Q: The target is an ACT domain-containing protein from Pseudonocardia, possibly just one domain of it: MTVTLTRPAVAPRPVARDLVAQRRVTAYVGGGLDGALRVVAMLRGRMYRVHDLSVDVRDGVVESPVSATVSLTAAEADLLVERLRRMPVVVSADHG

The starting design is a 90-residue minibinder: SSSRIFIEEDEDGNLMIIRVEVDDFNPFGDDDERNRRRHIIVIIEHVGRTWTVDADFPARDRRLLRRLQLLILEFFPLKELLQPLFDFLQ

Here is the predicted structure of the unmutated complex.
């Protein structure tokens, strides 16, 4: 859903869709460290510019969060989230 | 539990700061080594980037330790700087 903001006063514009900015995505992976490694390998193999990464893996916990801060346009971030969602090891993924 | 801070310098003079905490425990409260678990928290800061792993696994599982090392190397292919961390985790 896209909401267009117009400025009669001073509403800051959202970050433009074609502007490269640091954007956060989180994937919840199955398979523990193996699942996390597959996500990390995909990020590296597609040459994403990852600034920060957080991986939290607990034995006995089915899903492990992998969070990455990446330099992307808005469209590229949408694409990354969709790529993550299509990976077999990824249970869910979203922005933030 | 054990904790260490490693401060390593890359070829450009940038510091890599590695904080590691290791806690070995037995969730059943016995002394059976087969039940011993290891909790590792690693935080690496380098050139304004931060990487964190928080992992819990059987303490005897050396294959999981190797996988953790490979995960770290995917982001920081600076094995010489990471070797003290890897030696500490061994």
């Amino acid at each position: 859903m896209t909401v267009t903001l117009t400025r009669p006063a001073v509403a800051p514009r959202p970050v433009a869709r074609d502007l490269v900015a640091q954007r956060r995505v989180t994937a919840y992976v199955g398979g523990g460290l193996d699942g996390a490694l597959r996500v990390v390998a995909m990020l590296r193999g597609r040459m994403y510019r990852v600034h920060d990464l957080s991986v939290d893996v607990r034995d006995g916990v089915v899903e492990s969060p992998v969070s990455a801060t990446v330099s992307l346009t808005a469209a590229e971030a949408d694409l990354l989230v969709e790529r993550l969602r299509r990976m077999p090891v990824v249970v869910s993924a979203d922005h933030g | 539990s054990s904790s260490r801070i490693f401060i390593e310098e890359d070829e450009d003079g940038n510091l890599m700061i590695i904080r590691v905490e290791v806690d070995d425990f037995n969730p059943f409260g016995d002394d059976d080594e087969r039940n011993r678990r290891r909790h590792i928290i690693v935080i690496i800061e380098h050139v304004g980037r931060t990487w964190t792993v928080d992992a819990d696994f059987p303490a005897r599982d050396r294959r999981l330790l190797r996988r953790l090392q490979l995960l770290i190397l995917e982001f920081f292919p600076l094995k010489e700087l990471l070797q003290p961390l890897f030696d500490f985790l061994q």

Where do they meet?

A: Nothing here is measured in a lab: both the structures and the outcomes are computed. The binder's fourth strand pairs with a target strand through backbone hydrogen bonds to L53, V55 and V57, just ahead of a target loop carrying R58 and D59. Alongside, the binder's first helix lies against the target helix bearing D34, A36, L37 and V40. Each mutant is built on the incumbent, the best design so far, and compared with it.

Q: Is the binder swap L68E likely to hurt the interaction?

A: Yes, it is predicted to hurt, so the starting design stays. L68, in the binder's first helix, only grazes target L33, yet with glutamate there is no reliable docked arrangement. A charge may be unwelcome beside that leucine, though so faint a contact explains little.

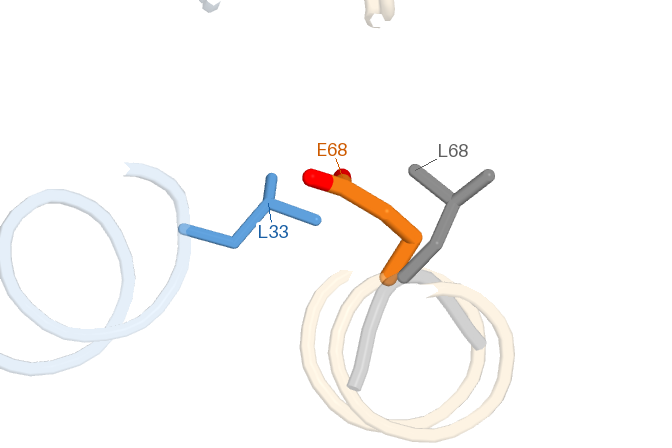
Binder swap L68E is laid onto the earlier pose, with the old side chain gray, the new one orange and target L33 blue. Dashes in these pictures mark polar contacts in a single prediction; some don't hold up in repeat predictions, and the text doesn't count them.

Q: Does the D56V mutant bind less or more avidly than the incumbent?

A: Far more avidly, by prediction, and it becomes the incumbent. This fourth-strand position keeps its backbone hydrogen bond to target V57, adds one to D59 and now rests against R58. Elsewhere, binder P58 meets target D59 and binder R67 meets target L33, while binder H39 loses its hydrogen bond to target R58. Valine favors strand geometry, and removing a negative charge near target D59 plausibly helps the pairing extend.

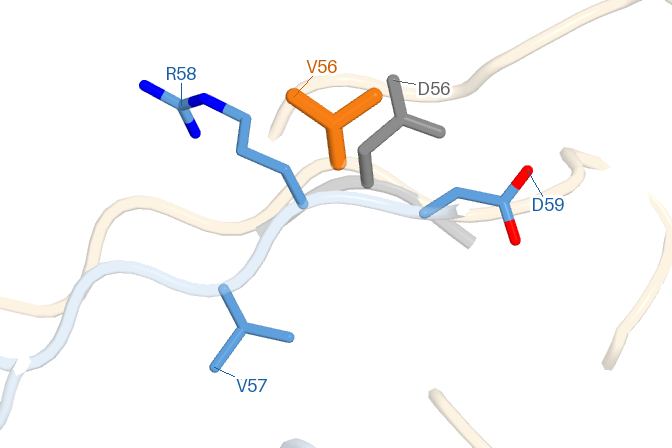
Binder swap D56V is shown with target V57, R58 and D59.

Q: Would V53W make a stronger or a weaker candidate?

A: A much weaker one, the prediction suggests, so valine stays. Binder V53, in the fourth strand, just brushes target V55, and the tryptophan mutant cannot be placed with confidence. The large indole may lack room where the strands meet.

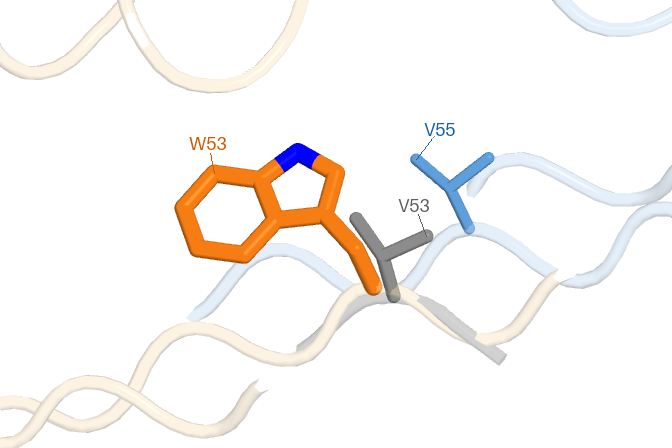
Binder swap V53W is overlaid on the earlier pose beside target V55.

Q: What does F75E do to target engagement?

A: Engagement is expected to be far weaker, and the swap is dropped. F75, in the binder's first helix, nestles against target V40, V50 and L53. Glutamate leaves no dependable pose, probably because it offers that nonpolar patch a charge that prefers water.

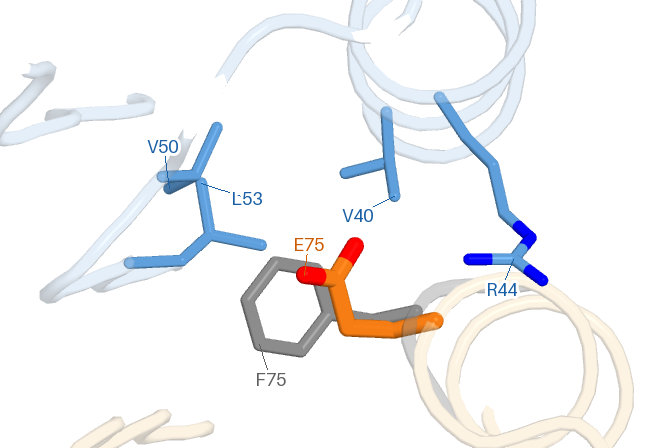
Binder swap F75E is laid onto the earlier pose with target V40, R44, V50 and L53.

Q: Is E74K likely to harm the interaction?

A: Yes, the predicted harm is large, and the incumbent stands. Binder E74 lies along target L37, V40 and A41, where the helices meet; with lysine, the docking becomes uncertain. Those contacts include no salt bridge, so they do not directly explain the loss. Repulsion from nearby target R44 is one possibility.

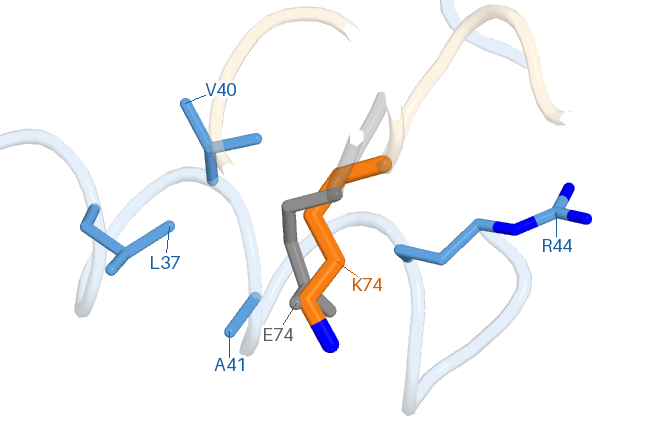
Binder swap E74K appears with target L37, V40, A41 and R44.

Q: Does T52W bind more or less avidly than the incumbent?

A: Far less avidly, as modelled, so threonine is kept. Binder T52 sits in the middle of the strand pairing, its backbone hydrogen-bonded to target L53 and V55. The mutant has no convincing placement. Backbone bonds need no particular side chain, so the likely trouble is indirect, with a broad, rigid ring disturbing the alignment.

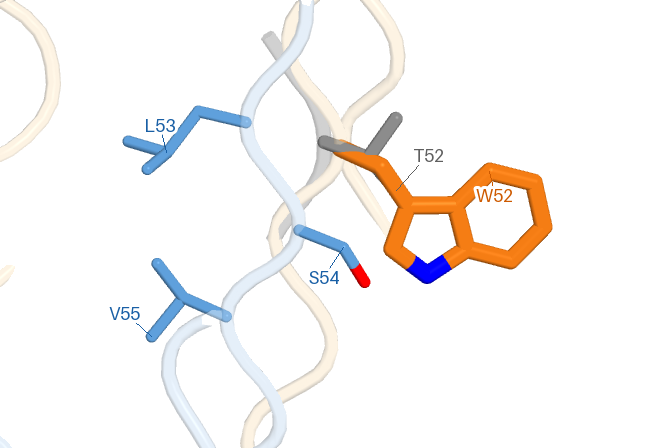
Binder swap T52W is shown with target L53, S54 and V55.

Q: Would L71H be a stronger or a weaker candidate?

A: Much weaker, going by the prediction, and it is not carried forward. From the binder's first helix, L71 reaches A36, L37 and V40 on the target helix and V55 on the target strand. Histidine yields no trustworthy complex, suggesting that a flat, polar ring fills this hydrophobic space poorly.

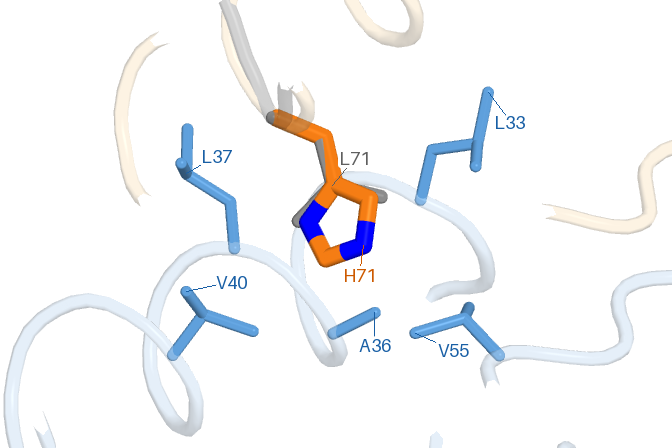
Binder swap L71H is overlaid on the earlier pose with target L33, A36, L37, V40 and V55.

Q: What is the consequence of R67T for engagement?

A: Predicted engagement is stronger, and this mutant takes over, keeping D56V. In the binder's first helix, arginine touches target L33 and D34 and forms a salt bridge with D34. Threonine touches both too, with a hydrogen bond replacing the bridge. Binder F57 and L68 now settle against target L33, while binder P58 leaves target D59. The shorter side chain may allow snugger packing around L33, outweighing the lost charge pair.

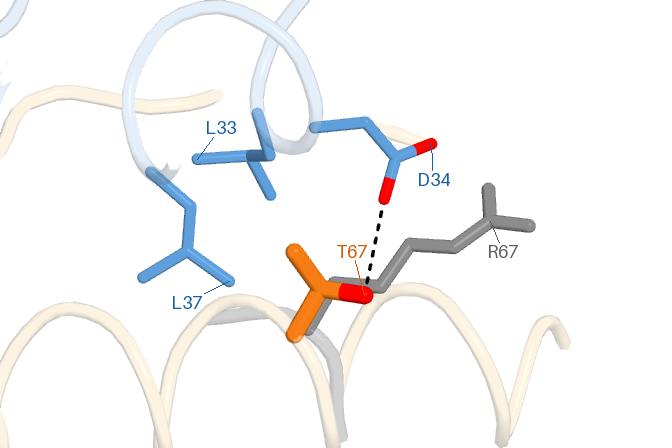
Binder swap R67T appears with target L33, D34 and L37.

Q: Is V56W likely to hurt the interaction?

A: No, it is predicted to stay about the same, so valine remains. In the incumbent, binder V56 bonds to the backbone of target V57 and touches R58 and D59. Tryptophan bonds to the backbones of both V57 and D59 and still touches R58. Binder T50 gains a hydrogen bond to target D52, and binder P58 returns to target D59, without a net benefit. Since two very different nonpolar residues serve, the earlier gain may owe most to removing aspartate.

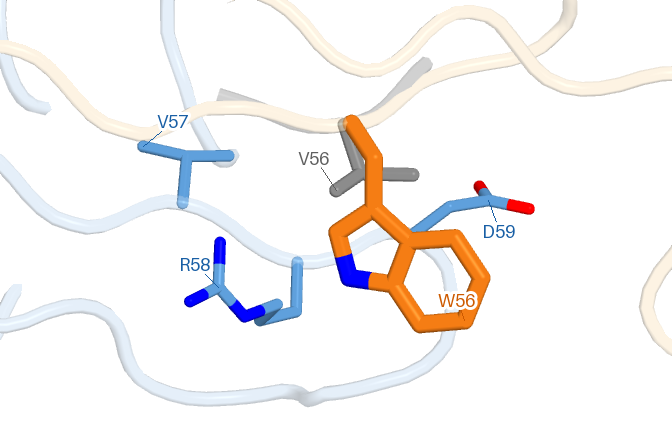
Binder swap V56W is shown with target V57, R58 and D59.

Q: Does L71K bind less or more avidly than the incumbent?

A: It is expected to bind far less avidly, and leucine stays. Binder L71 still sits among target A36, L37, V40 and V55, whereas the lysine mutant finds no reliable seat. Burying a charge is costly, and together with histidine this points to a need for a nonpolar side chain.

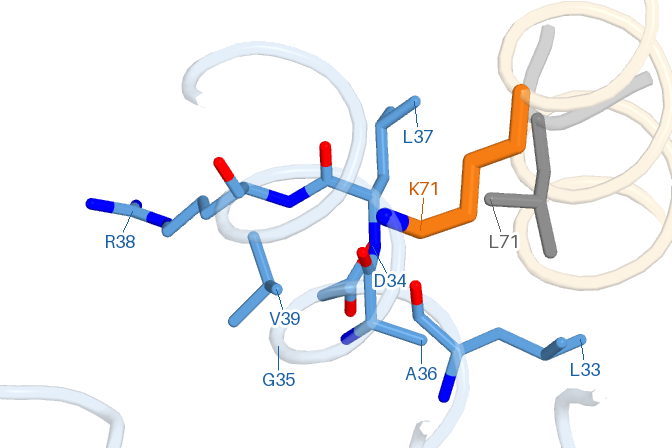
Binder swap L71K is laid onto the earlier pose with target residues L33 through V39.

Q: Would F75Y be a stronger or a weaker candidate?

A: Neither; it is predicted to be roughly equivalent, so phenylalanine is retained. In this incumbent, binder F75 leans on target L53. Tyrosine instead meets target R49, V50 and H51, hydrogen-bonding to H51. An aromatic ring seems better tolerated than glutamate, but the binder docks differently here, so the tie does not show that tyrosine fits the same spot.

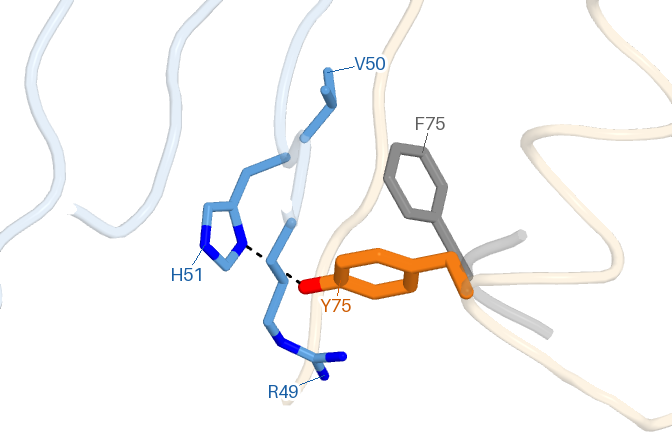
Binder swap F75Y is shown with target R49, V50 and H51, the old binder laid onto the new pose.

Q: How does W51L affect target engagement?

A: Computed engagement is far stronger, and the swap joins D56V and R67T in the new incumbent. Both tryptophan and leucine at this fourth-strand position lie against target L53, so the contacts do not explain the gain. Perhaps the smaller leucine supplies the same hydrophobic contact with less crowding.

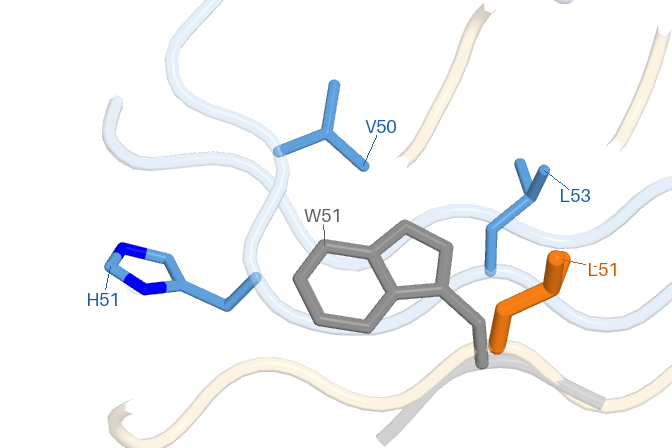
Binder swap W51L appears with target V50, H51 and L53.

Q: Is T52R likely to harm the interaction?

A: No, the modelled interaction is about the same, and threonine stays. Arginine preserves the backbone bonds to target L53 and V55. Binder E74 gains contact with target V40 and R44, while binder D54 loses its salt bridge to target R58, and binder L68 and L71 slip off target L33 and V55, respectively. Arginine is long but flexible, so tryptophan's problem may be shape more than size, although that swap is judged on an earlier incumbent.

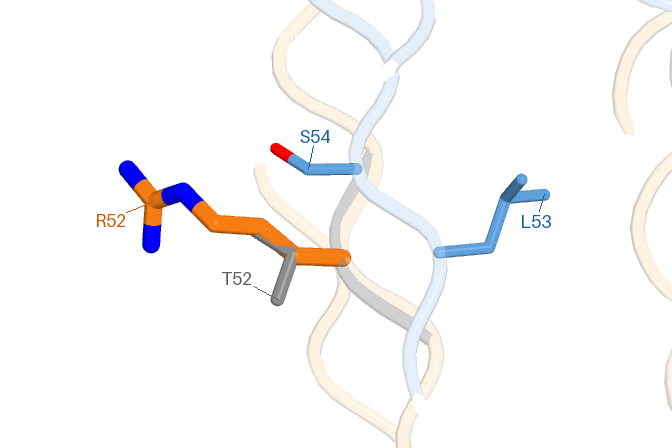
Binder swap T52R is shown with target L53 and S54.

Q: Does R37Y bind more or less avidly than the incumbent?

A: About equally, by prediction, so arginine remains. R37, on the binder's third strand, touches target D59 and forms a salt bridge with it; tyrosine keeps only the touch. Binder D54 gains a backbone hydrogen bond to target R58. Binder V56 shifts its packing from target D59 to R58 and bonds to the D59 backbone, while binder A55 loses target L33. Either the bridge matters little or these adjustments offset its loss.

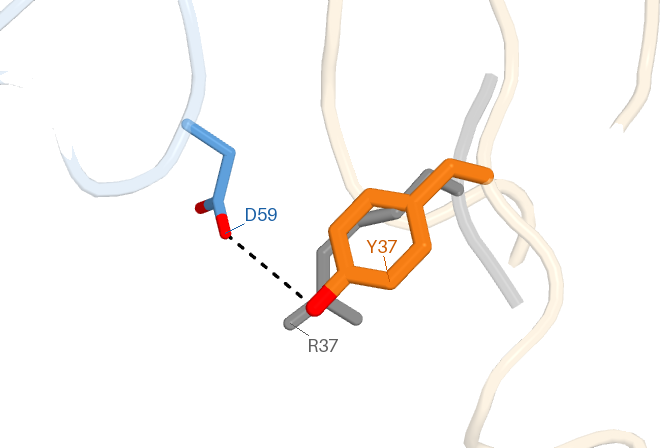
Binder swap R37Y appears beside target D59.

Q: Would V53I make a stronger or a weaker candidate?

A: Neither; the prediction is about level, and the incumbent holds. Binder V53 now rests on target V55, while isoleucine only skims target L33 and V55. This strand position apparently accepts a slightly larger branched side chain, though not the bulk of tryptophan.

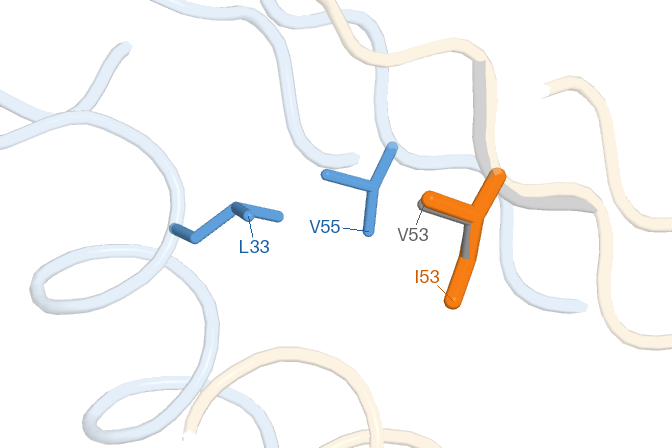
Binder swap V53I is shown with target L33 and V55.

Q: What does E21D do to engagement?

A: Essentially no change is expected, and glutamate stays. Neither residue at this position in the binder's second strand makes lasting contact with the target, and the charge is conserved, which probably accounts for the tie.

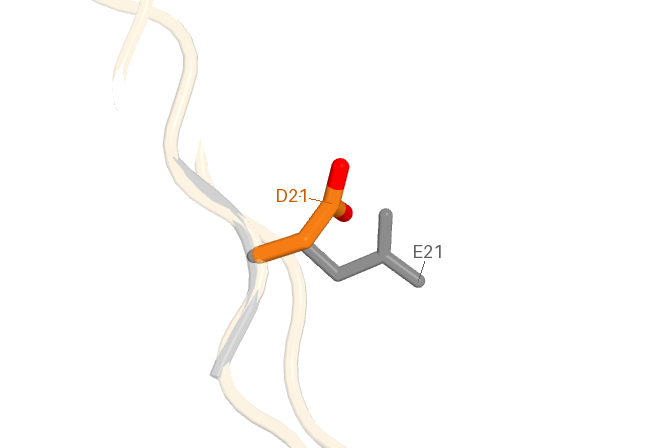
Binder swap E21D is shown with no target residue near enough to draw.

Q: Which design is best overall?

A: The one carrying W51L, D56V and R67T, predicted to bind far better than the start and with a confidently modelled interface: SSSRIFIEEDEDGNLMIIRVEVDDFNPFGDDDERNRRRHIIVIIEHVGRTLTVDAVFPARDRRLLRTLQLLILEFFPLKELLQPLFDFLQ

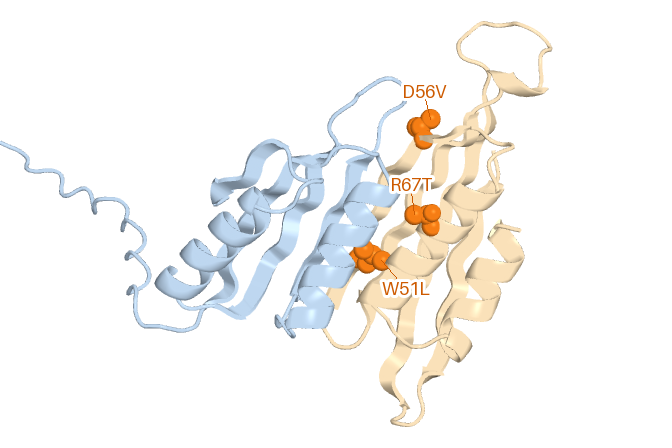
The final complex shows the target in pale blue, the binder in pale orange and side chains that differ from the start as orange spheres.

Q: What does this target want from a binder?

A: The predictions favor a binder strand, T50 to V56, paired backbone to backbone with target H51 to V57. Along the binder strand, they prefer leucine to tryptophan at 51, threonine or arginine at 52, a modest branched side chain at 53 and a nonpolar residue over aspartate at 56. Tryptophan is disfavored at 51, 52 and 53 but tolerated at 56.

They also favor a binder helix covering the target's hydrophobic face, with leucine at 71 against target A36, L37, V40 and V55, and an aromatic ring at 75, where phenylalanine meets target V50 and L53. Binder L68 and a compact T67 suit the area around target L33, with the threonine hydrogen-bonding to target D34. The swaps to avoid on the binder helix are glutamate at 68 or 75, histidine or lysine at 71, and lysine in place of E74. Individual salt bridges appear negotiable, while strand pairing and well-fitted nonpolar packing seem to carry the predicted interface.